Tuning a minibinder against an ester cyclase

The target was an ester cyclase from Actinomycetes, possibly a single domain of the full protein.

Target sequence: MDTEANKRTVRRVFEEAFTQGDLDVVDACLAPEAVDRHPFADDEPDFRAHLKGNIRMLRAALPDLAASVEDLVAEGDRVAARVHLTGTHTGAPLFGIAPTGSRVAVEQFHIVQCDEGARGVRHWAYVGVDQLAAQVAVTAAI

The starting design was a minibinder of 72 residues: MKYKKVSLEEVLEKFPEYNSELLQGFYFLFEVVLDDPDFSSDTLAEILRRFFGAKGEPELAEELIKFFKEER

The two are predicted to dock like this:
């Protein structure tokens, strides 16, 4: 296990793919068989495609999207990350709500299991979708 | 040192003064960690301290660490 390589993999996804829009990083950092695990729904079996779609959607709504990795803890083949995700809702509609220029800021918590090549193969997260939706909805209500 | 398995209901009943959506979200992550035999109790404690400390709940982190540290 190379825990520093696993940490670097996770950091690259947030800092390069989310923040800079470099979606090729998703293919470099996730295994082709990577799965997104969900607590209350079916797992997402093509995590590469799913993640790229989510990043495109978020960046379309939040052109200044930033995902800052604030904490990384790694042991064995697991990485736990705390990520501060920010943006200003000036682009496409988000959650069916037209942009109002509201600022969004959420803390996200991620666990990634990596393979021997330091690529993510499984992912679990608490991403604060309800908090994000509330932030865009509150300022939309005049 | 081993962490005990607990249900979400047990966590919510033990900590009724804390935001239940916060506890539910983290319970999913901690269930994964608690089921993984390769994750040490010290690493779990570090994760709890960092995550709940960032949410302004450092006391909750210590209460959860204490609550989870019972041996089987």
């Amino acid at each position: 296990m190379d825990t520093e390589a696993n940490k670097r993999t996770v950091r690259r996804v947030f800092e390069e793919a989310f923040t800079q829009g470099d979606l090729d990083v998703v293919d470099a950092c996730l295994a082709p068989e990577a799965v997104d695990r969900h607590p209350f729904a079916d797992d997402e079996p093509d995590f590469r495609a799913h993640l790229k779609g989510n990043i495109r959607m978020l960046r379309a709504a939040l052109p200044d999207l930033a995902a800052s990795v604030e904490d990384l803890v790694a042991e064995g083949d697991r990485v736990a990350a705390r990520v501060h995700l920010t943006g200003t809702h000036t682009g496409a509609p988000l959650f069916g709500i037209a942009p109002t220029g509201s600022r969004v800021a959420v803390e996200q918590f991620h666990i990634v299991q990596c393979d021997e090549g330091a690529r993510g193969v499984r992912h679990w997260a608490y991403v604060g979708v309800d908090q994000l939706a509330a932030q865009v909805a509150v300022t939309a209500a005049i | 040192m081993k962490y005990k398995k607990v249900s979400l209901e047990e966590v919510l009943e033990k900590f009724p003064e804390y935001n239940s959506e916060l506890l539910q979200g983290f319970y999913f992550l901690f269930e994964v960690v608690l089921d993984d035999p390769d994750f040490s109790s010290d690493t779990l404690a570090e994760i709890l301290r960092r995550f709940f400390g960032a949410k302004g709940e450092p006391e909750l982190a210590e209460e959860l660490i204490k609550f989870f540290k019972e041996e089987r």

The site lay mostly on the target's strands, where nonpolar V73, A80, F109, I111 and W124 sat among charged D71, E75, R78 and R82, with a loop at H38 to F40 nearby. The binder met it mainly with its second and third helices. All structures and binding effects here were computed, not measured. Each variant added binder mutations to the best design so far, called the reference, and was compared with it.

1. E21M/F26L changed two residues in the second helix, where E21 sat near the like charge of target D130 and F26 rested on target F109. The variant ranked about the same, so the starting design remained the reference. M21 only grazed target Y126 and Q131, and L26 made no lasting contact. Either both mutations mattered little, or relief from repulsion offset the lost packing.

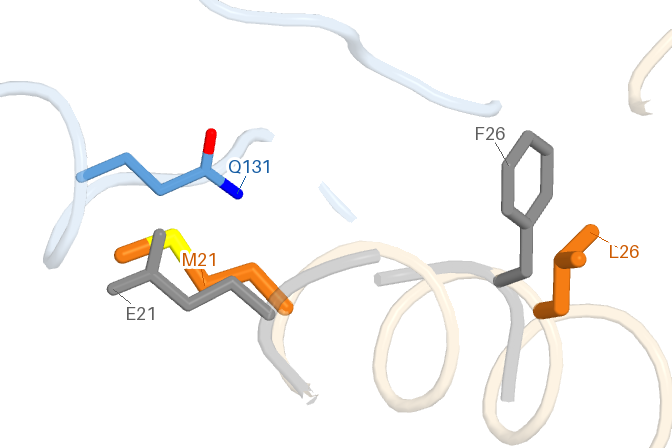
E21M/F26L near target Q131, with the old binder laid onto the new pose; in close-ups, old side chains are gray, new ones orange and target residues blue. In every panel, a dashed line is a polar contact in that particular model; the discussion ignores those that don't recur across predictions.

2. F28M/L29H/F51Q replaced three central residues. F28 had touched target R37, H38, P39 and W124; L29 had touched F109, I111, W124 and A125; and F51, in the third helix, had covered A80, A81, R82 and F109. This variant ranked far lower, and the model could not place it reliably. Losing two rings and adding polar groups probably disrupted the hydrophobic center, though no single mutation could be blamed.

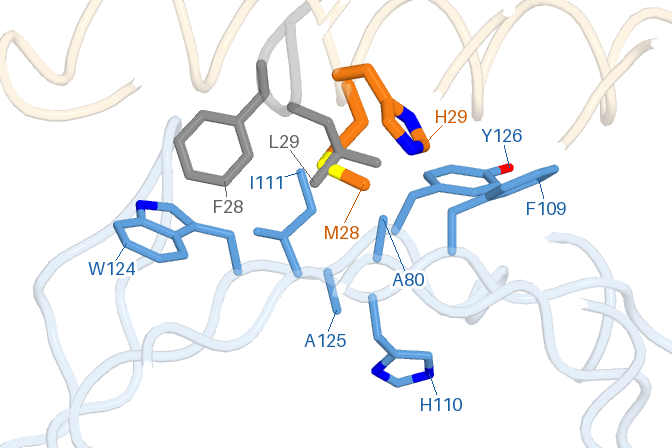
F28M/L29H with target residues including F109, I111, W124 and Y126.

3. L29K/A54P altered the same leucine, along with a third-helix alanine that lay against target R82. Predicted binding was essentially unchanged, and the reference stayed. In a shifted pose, P54 lost contact while K29 lay along target F109 and Y126, and binder V32 gained a backbone hydrogen bond to target W124. Lysine's long hydrocarbon stem may have partly stood in for leucine.

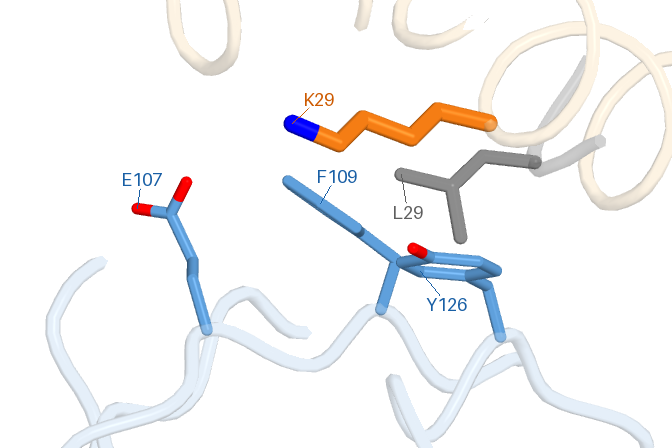
L29K with target E107, F109 and Y126, the old binder laid onto the new pose.

4. E21K/Q24K put two positive charges in the second helix, replacing the glutamate near target D130 and a glutamine with no regular contact. The model judged this variant more likely to bind, and it became the reference. K21 formed a salt bridge with D130, while K24 merely brushed target F40. Turning repulsion into attraction was a plausible cause, although the two lysines were not tested separately.

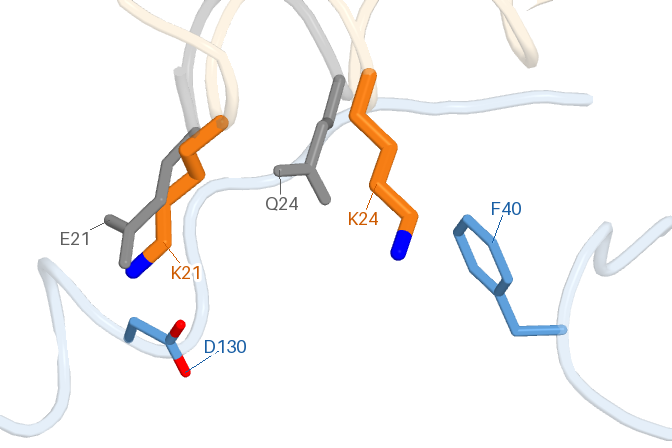
E21K/Q24K with target F40 and D130.

5. K21S/T43F/K55M exchanged the lysine bridging to target D130, a threonine hydrogen-bonded to target E75, and a lysine lying on target F109. The result ranked higher, and all three were carried forward. The pose shifted, with F43 spreading across target V73, A74, E75 and R78, and M55 reaching R82, E107 and F109. S21 made only light contact, but binder K24 now met target Y126 and paired with D130. Broader nonpolar packing, with a salt bridge still in place, probably accounted for the gain.

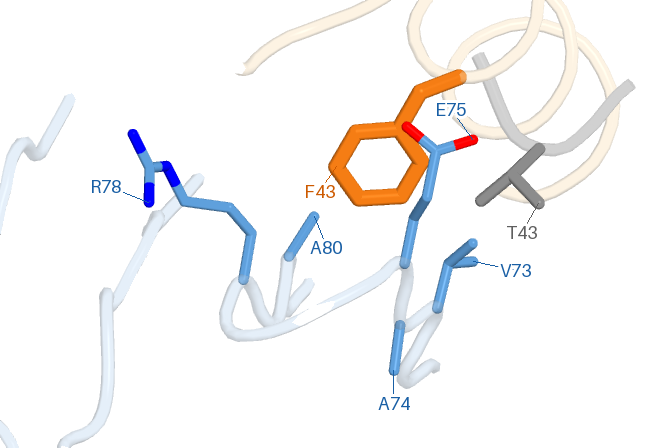
T43F with target V73, A74, E75, R78 and A80.

6. K24D/D38N reversed the charge of that lysine at target Y126 and D130, and neutralized a loop aspartate that skimmed target R78. The variant was predicted to bind far worse and was dropped. D24 and N38 made only glancing contacts, and as the pose moved, binder F28 left target A125 and Y126. A short acid could not replace lysine's bridge to D130, which made K24D the likelier cause.

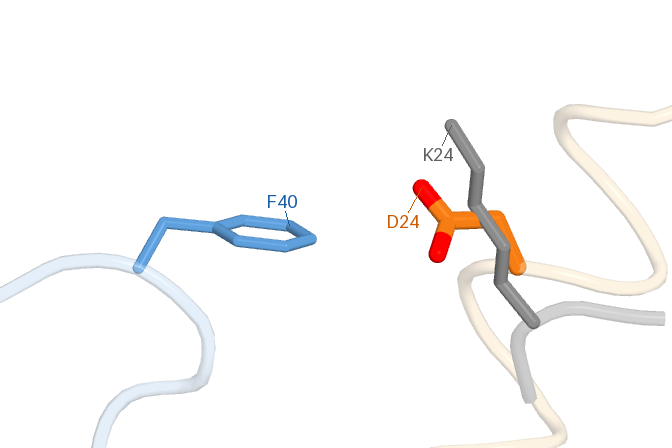
K24D near target F40, the old binder laid onto the new pose.

7. F52Y/A54G added a hydroxyl to a ring touching target F109 and trimmed an alanine at the fringe of target D71 and R82. This pair ranked higher and gave the next reference. Y52 kept the F109 contact, and the backbone of G54 hydrogen-bonded to R82. Removing the methyl group may have let the arginine approach, though the tyrosine could also have contributed.

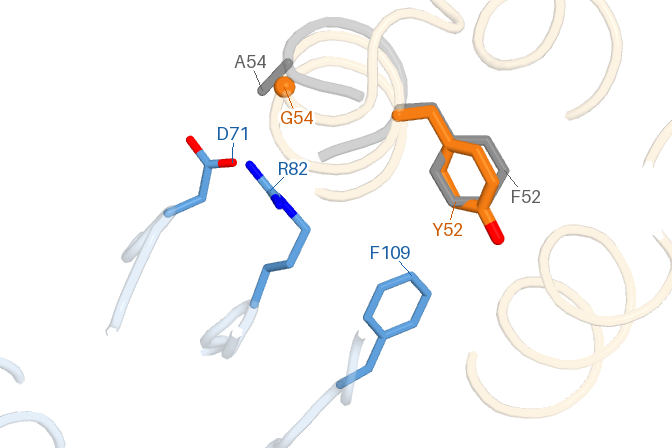
F52Y/A54G with target D71, R82 and F109.

8. K14Q/L44Y involved residues in the first and third helices, neither in sustained contact with the target. By the model, the variant was less likely to bind, so it was set aside. The new side chains also stayed clear, while binder F39 lost touch with target I111. The contacts explained little; the larger tyrosine may have disturbed the binder's own packing.

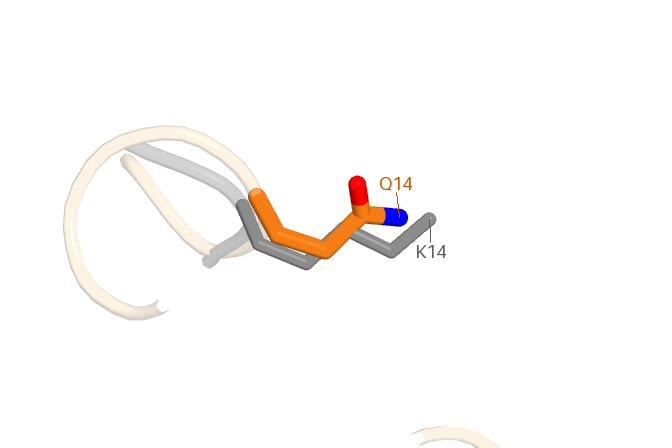
K14Q, with no target residue close enough to be drawn.

9. D35I/R50F swapped two charged residues for hydrophobic ones. D35 had formed a salt bridge with target R37, a hydrogen bond with W124 and a contact with P39, while R50 had bridged to target D71 and leaned on V73. The variant ranked lower and was not kept. I35 made no consistent contact, and F50 retained only V73. The likely cost was two salt bridges lost with little new packing in return.

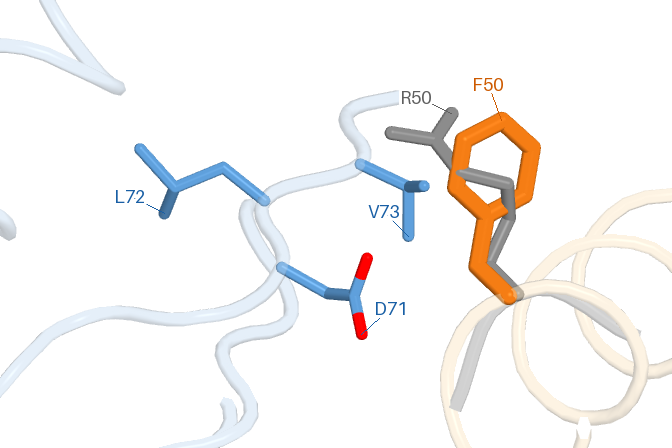
R50F with target D71, L72 and V73.

10. E46S/Y52Q replaced third-helix residues that rested on target V73 and F109, respectively. Predicted binding improved, making this the reference. Neither new residue held a contact. Elsewhere, binder K5, F26 and F28 gained contacts with target F40, F109 and P39, respectively, while F28 left F109 and I111. These exchanges did not clearly explain the gain, though removing a negative charge near target D71 and E75 may have helped.

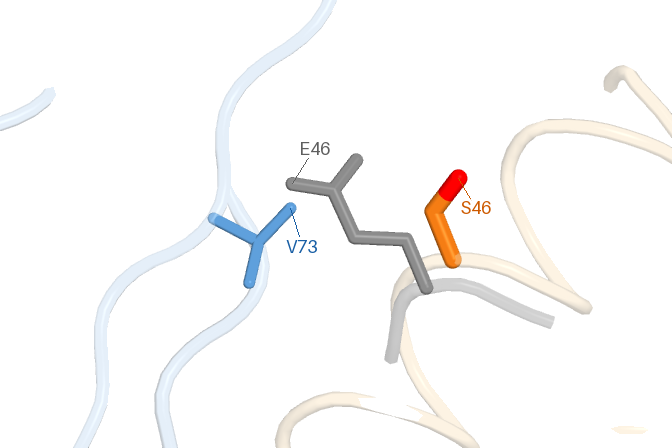
E46S beside target V73.

11. G25V/M55Q enlarged a second-helix glycine lying just off target F109 and Y126, and made polar the methionine touching target R82 and E107. The variant ranked far below the reference. V25 pressed against F109, Q55 lost its hold on the target, and binder F26 left F109. Valine may have crowded a tight spot, or the loss of methionine's packing may have been decisive.

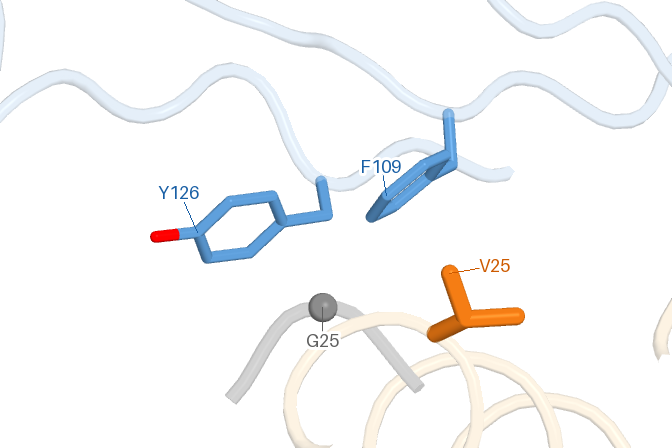
G25V with target F109 and Y126.

12. F28L/V32T/G54N changed the ring spanning target P39, W124, A125 and Y126, a valine against target I111 and W124, and the glycine near target D71 and R82. The model rated binding far less likely, and the reference stood. L28 no longer reached P39, T32 kept valine's partners, and N54 hydrogen-bonded to D71. That bond apparently could not make up for a smaller side chain at 28 and a hydroxyl in a nonpolar patch, though asparagine itself might also have hurt.

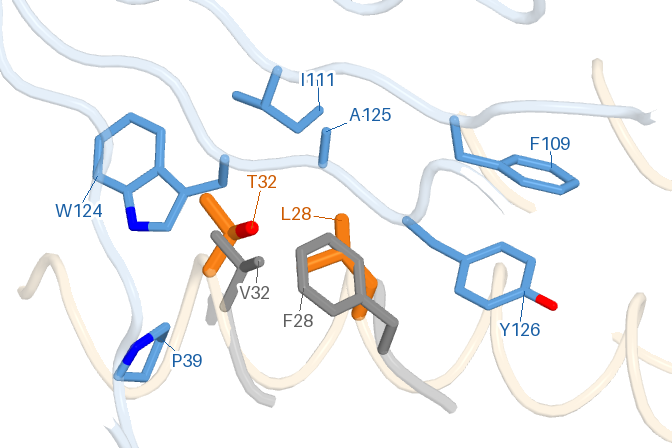
F28L/V32T with target residues including P39, I111, W124 and Y126.

13. F43I/F51M removed two rings from the third helix. F43 had covered target V73, A74, E75 and R78, and F51 had covered target D71, A80, A81, R82 and F109. Predicted binding was much worse, and neither mutation was retained. I43 lost V73 and A74, and M51 lost F109. Both replacements were hydrophobic, which suggested that the size and flat shape of at least one ring mattered.

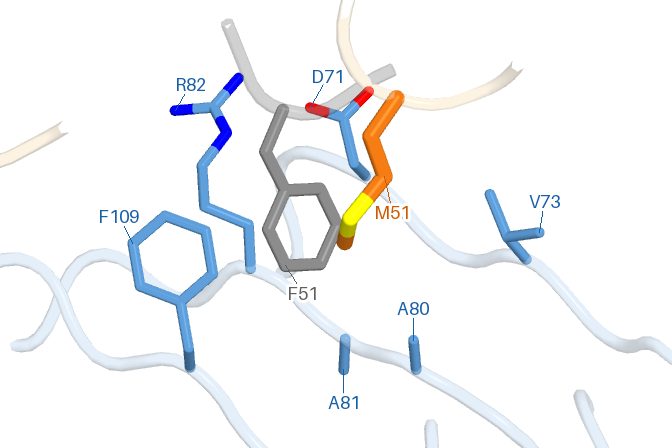
F51M with target D71, V73, A80, A81, R82 and F109.

14. F43L/R50K made two conservative swaps, at the ring over target V73 to E75 and R78, and at the arginine paired with target D71. This variant ranked lower, leaving the reference in place. Like isoleucine, L43 touched only E75 and R78. K50 still lay against D71 and V73 but formed no salt bridge, so positive charge alone did not seem to reproduce arginine's geometry. Either loss could have caused the drop.

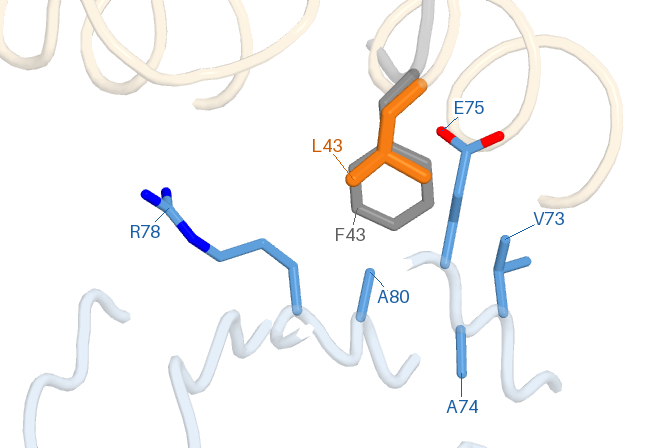
F43L with target V73, A74, E75, R78 and A80.

15. F43H/I47Y/F51Q rewrote one face of the third helix: the two rings over the target's strands and, between them, an isoleucine touching target A80. The variant was far less likely to bind, by the model, and was discarded. No dependable pose emerged, as with the earlier variant containing F51Q. That cast suspicion on glutamine at 51, but it had come with other mutations both times.

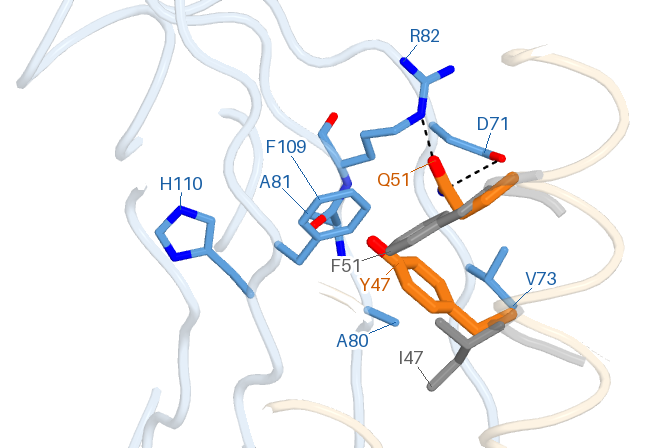
I47Y/F51Q with target residues including V73, A80, R82 and F109.

16. S21H/F26N replaced a serine hydrogen-bonded to target Q131 and the ring resting on target F109. The ranking hardly moved, and the reference was kept. H21 hydrogen-bonded to target Y126 and the backbone of E107 and lay against Q131, while N26 only skimmed F109. As in variant 1, the ring at 26 appeared dispensable, unless the change at 21 compensated for it.

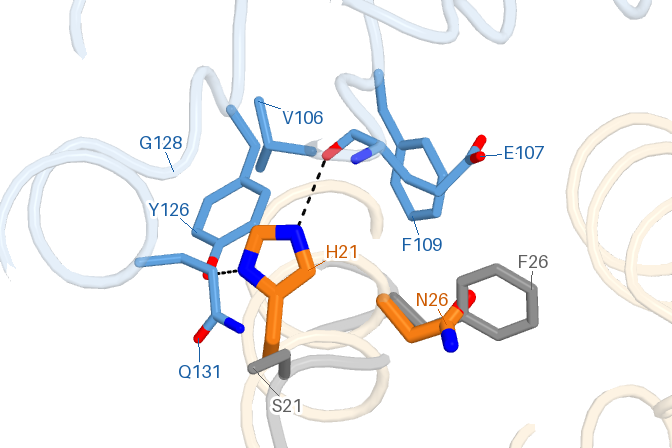
S21H/F26N with target residues including E107, F109, Y126 and Q131.

The best design was variant 10, which carried E21S/Q24K/T43F/E46S/F52Q/A54G/K55M relative to the start. It ranked far higher than the starting design, and its interface was predicted with confidence.

Final sequence: MKYKKVSLEEVLEKFPEYNSSLLKGFYFLFEVVLDDPDFSSDFLASILRRFQGGMGEPELAEELIKFFKEER

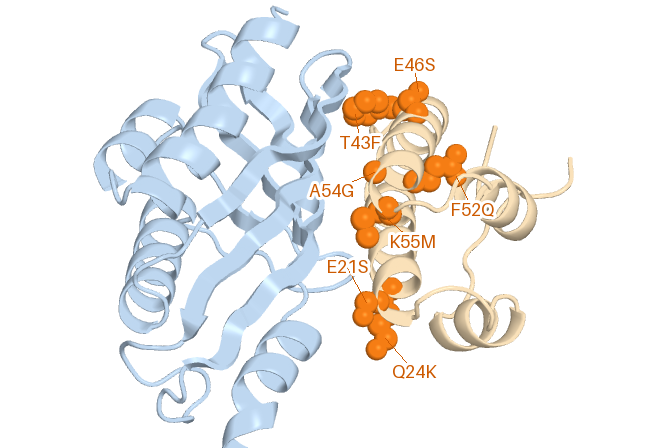
The whole final complex, with the target pale blue, the binder pale orange and side chains that differ from the start shown as orange spheres.

The predictions favored a binder with three well-spaced aromatic rings: F28 over target P39 and W124 to Y126, F43 over target V73 to E75, and F51 over target A80 to R82 and F109. Nonpolar V32, I47 and M55 filled in around them. At the edges, the favored designs matched the target's charges, with binder R50 against D71, binder D35 and D36 against R37 and R78, and a lysine at 24 on the side facing Y126 and D130. They also kept glycine at 25 and 54, while binder positions 21, 26, 29 and 52 accepted varied side chains.

Because mutations came in groups, these preferences remained inferences. The changes to avoid, by the model, were smaller or polar replacements for the three rings, an acid at 24, added bulk at 25, and hydrophobic residues in place of the salt bridges at 35 and 50.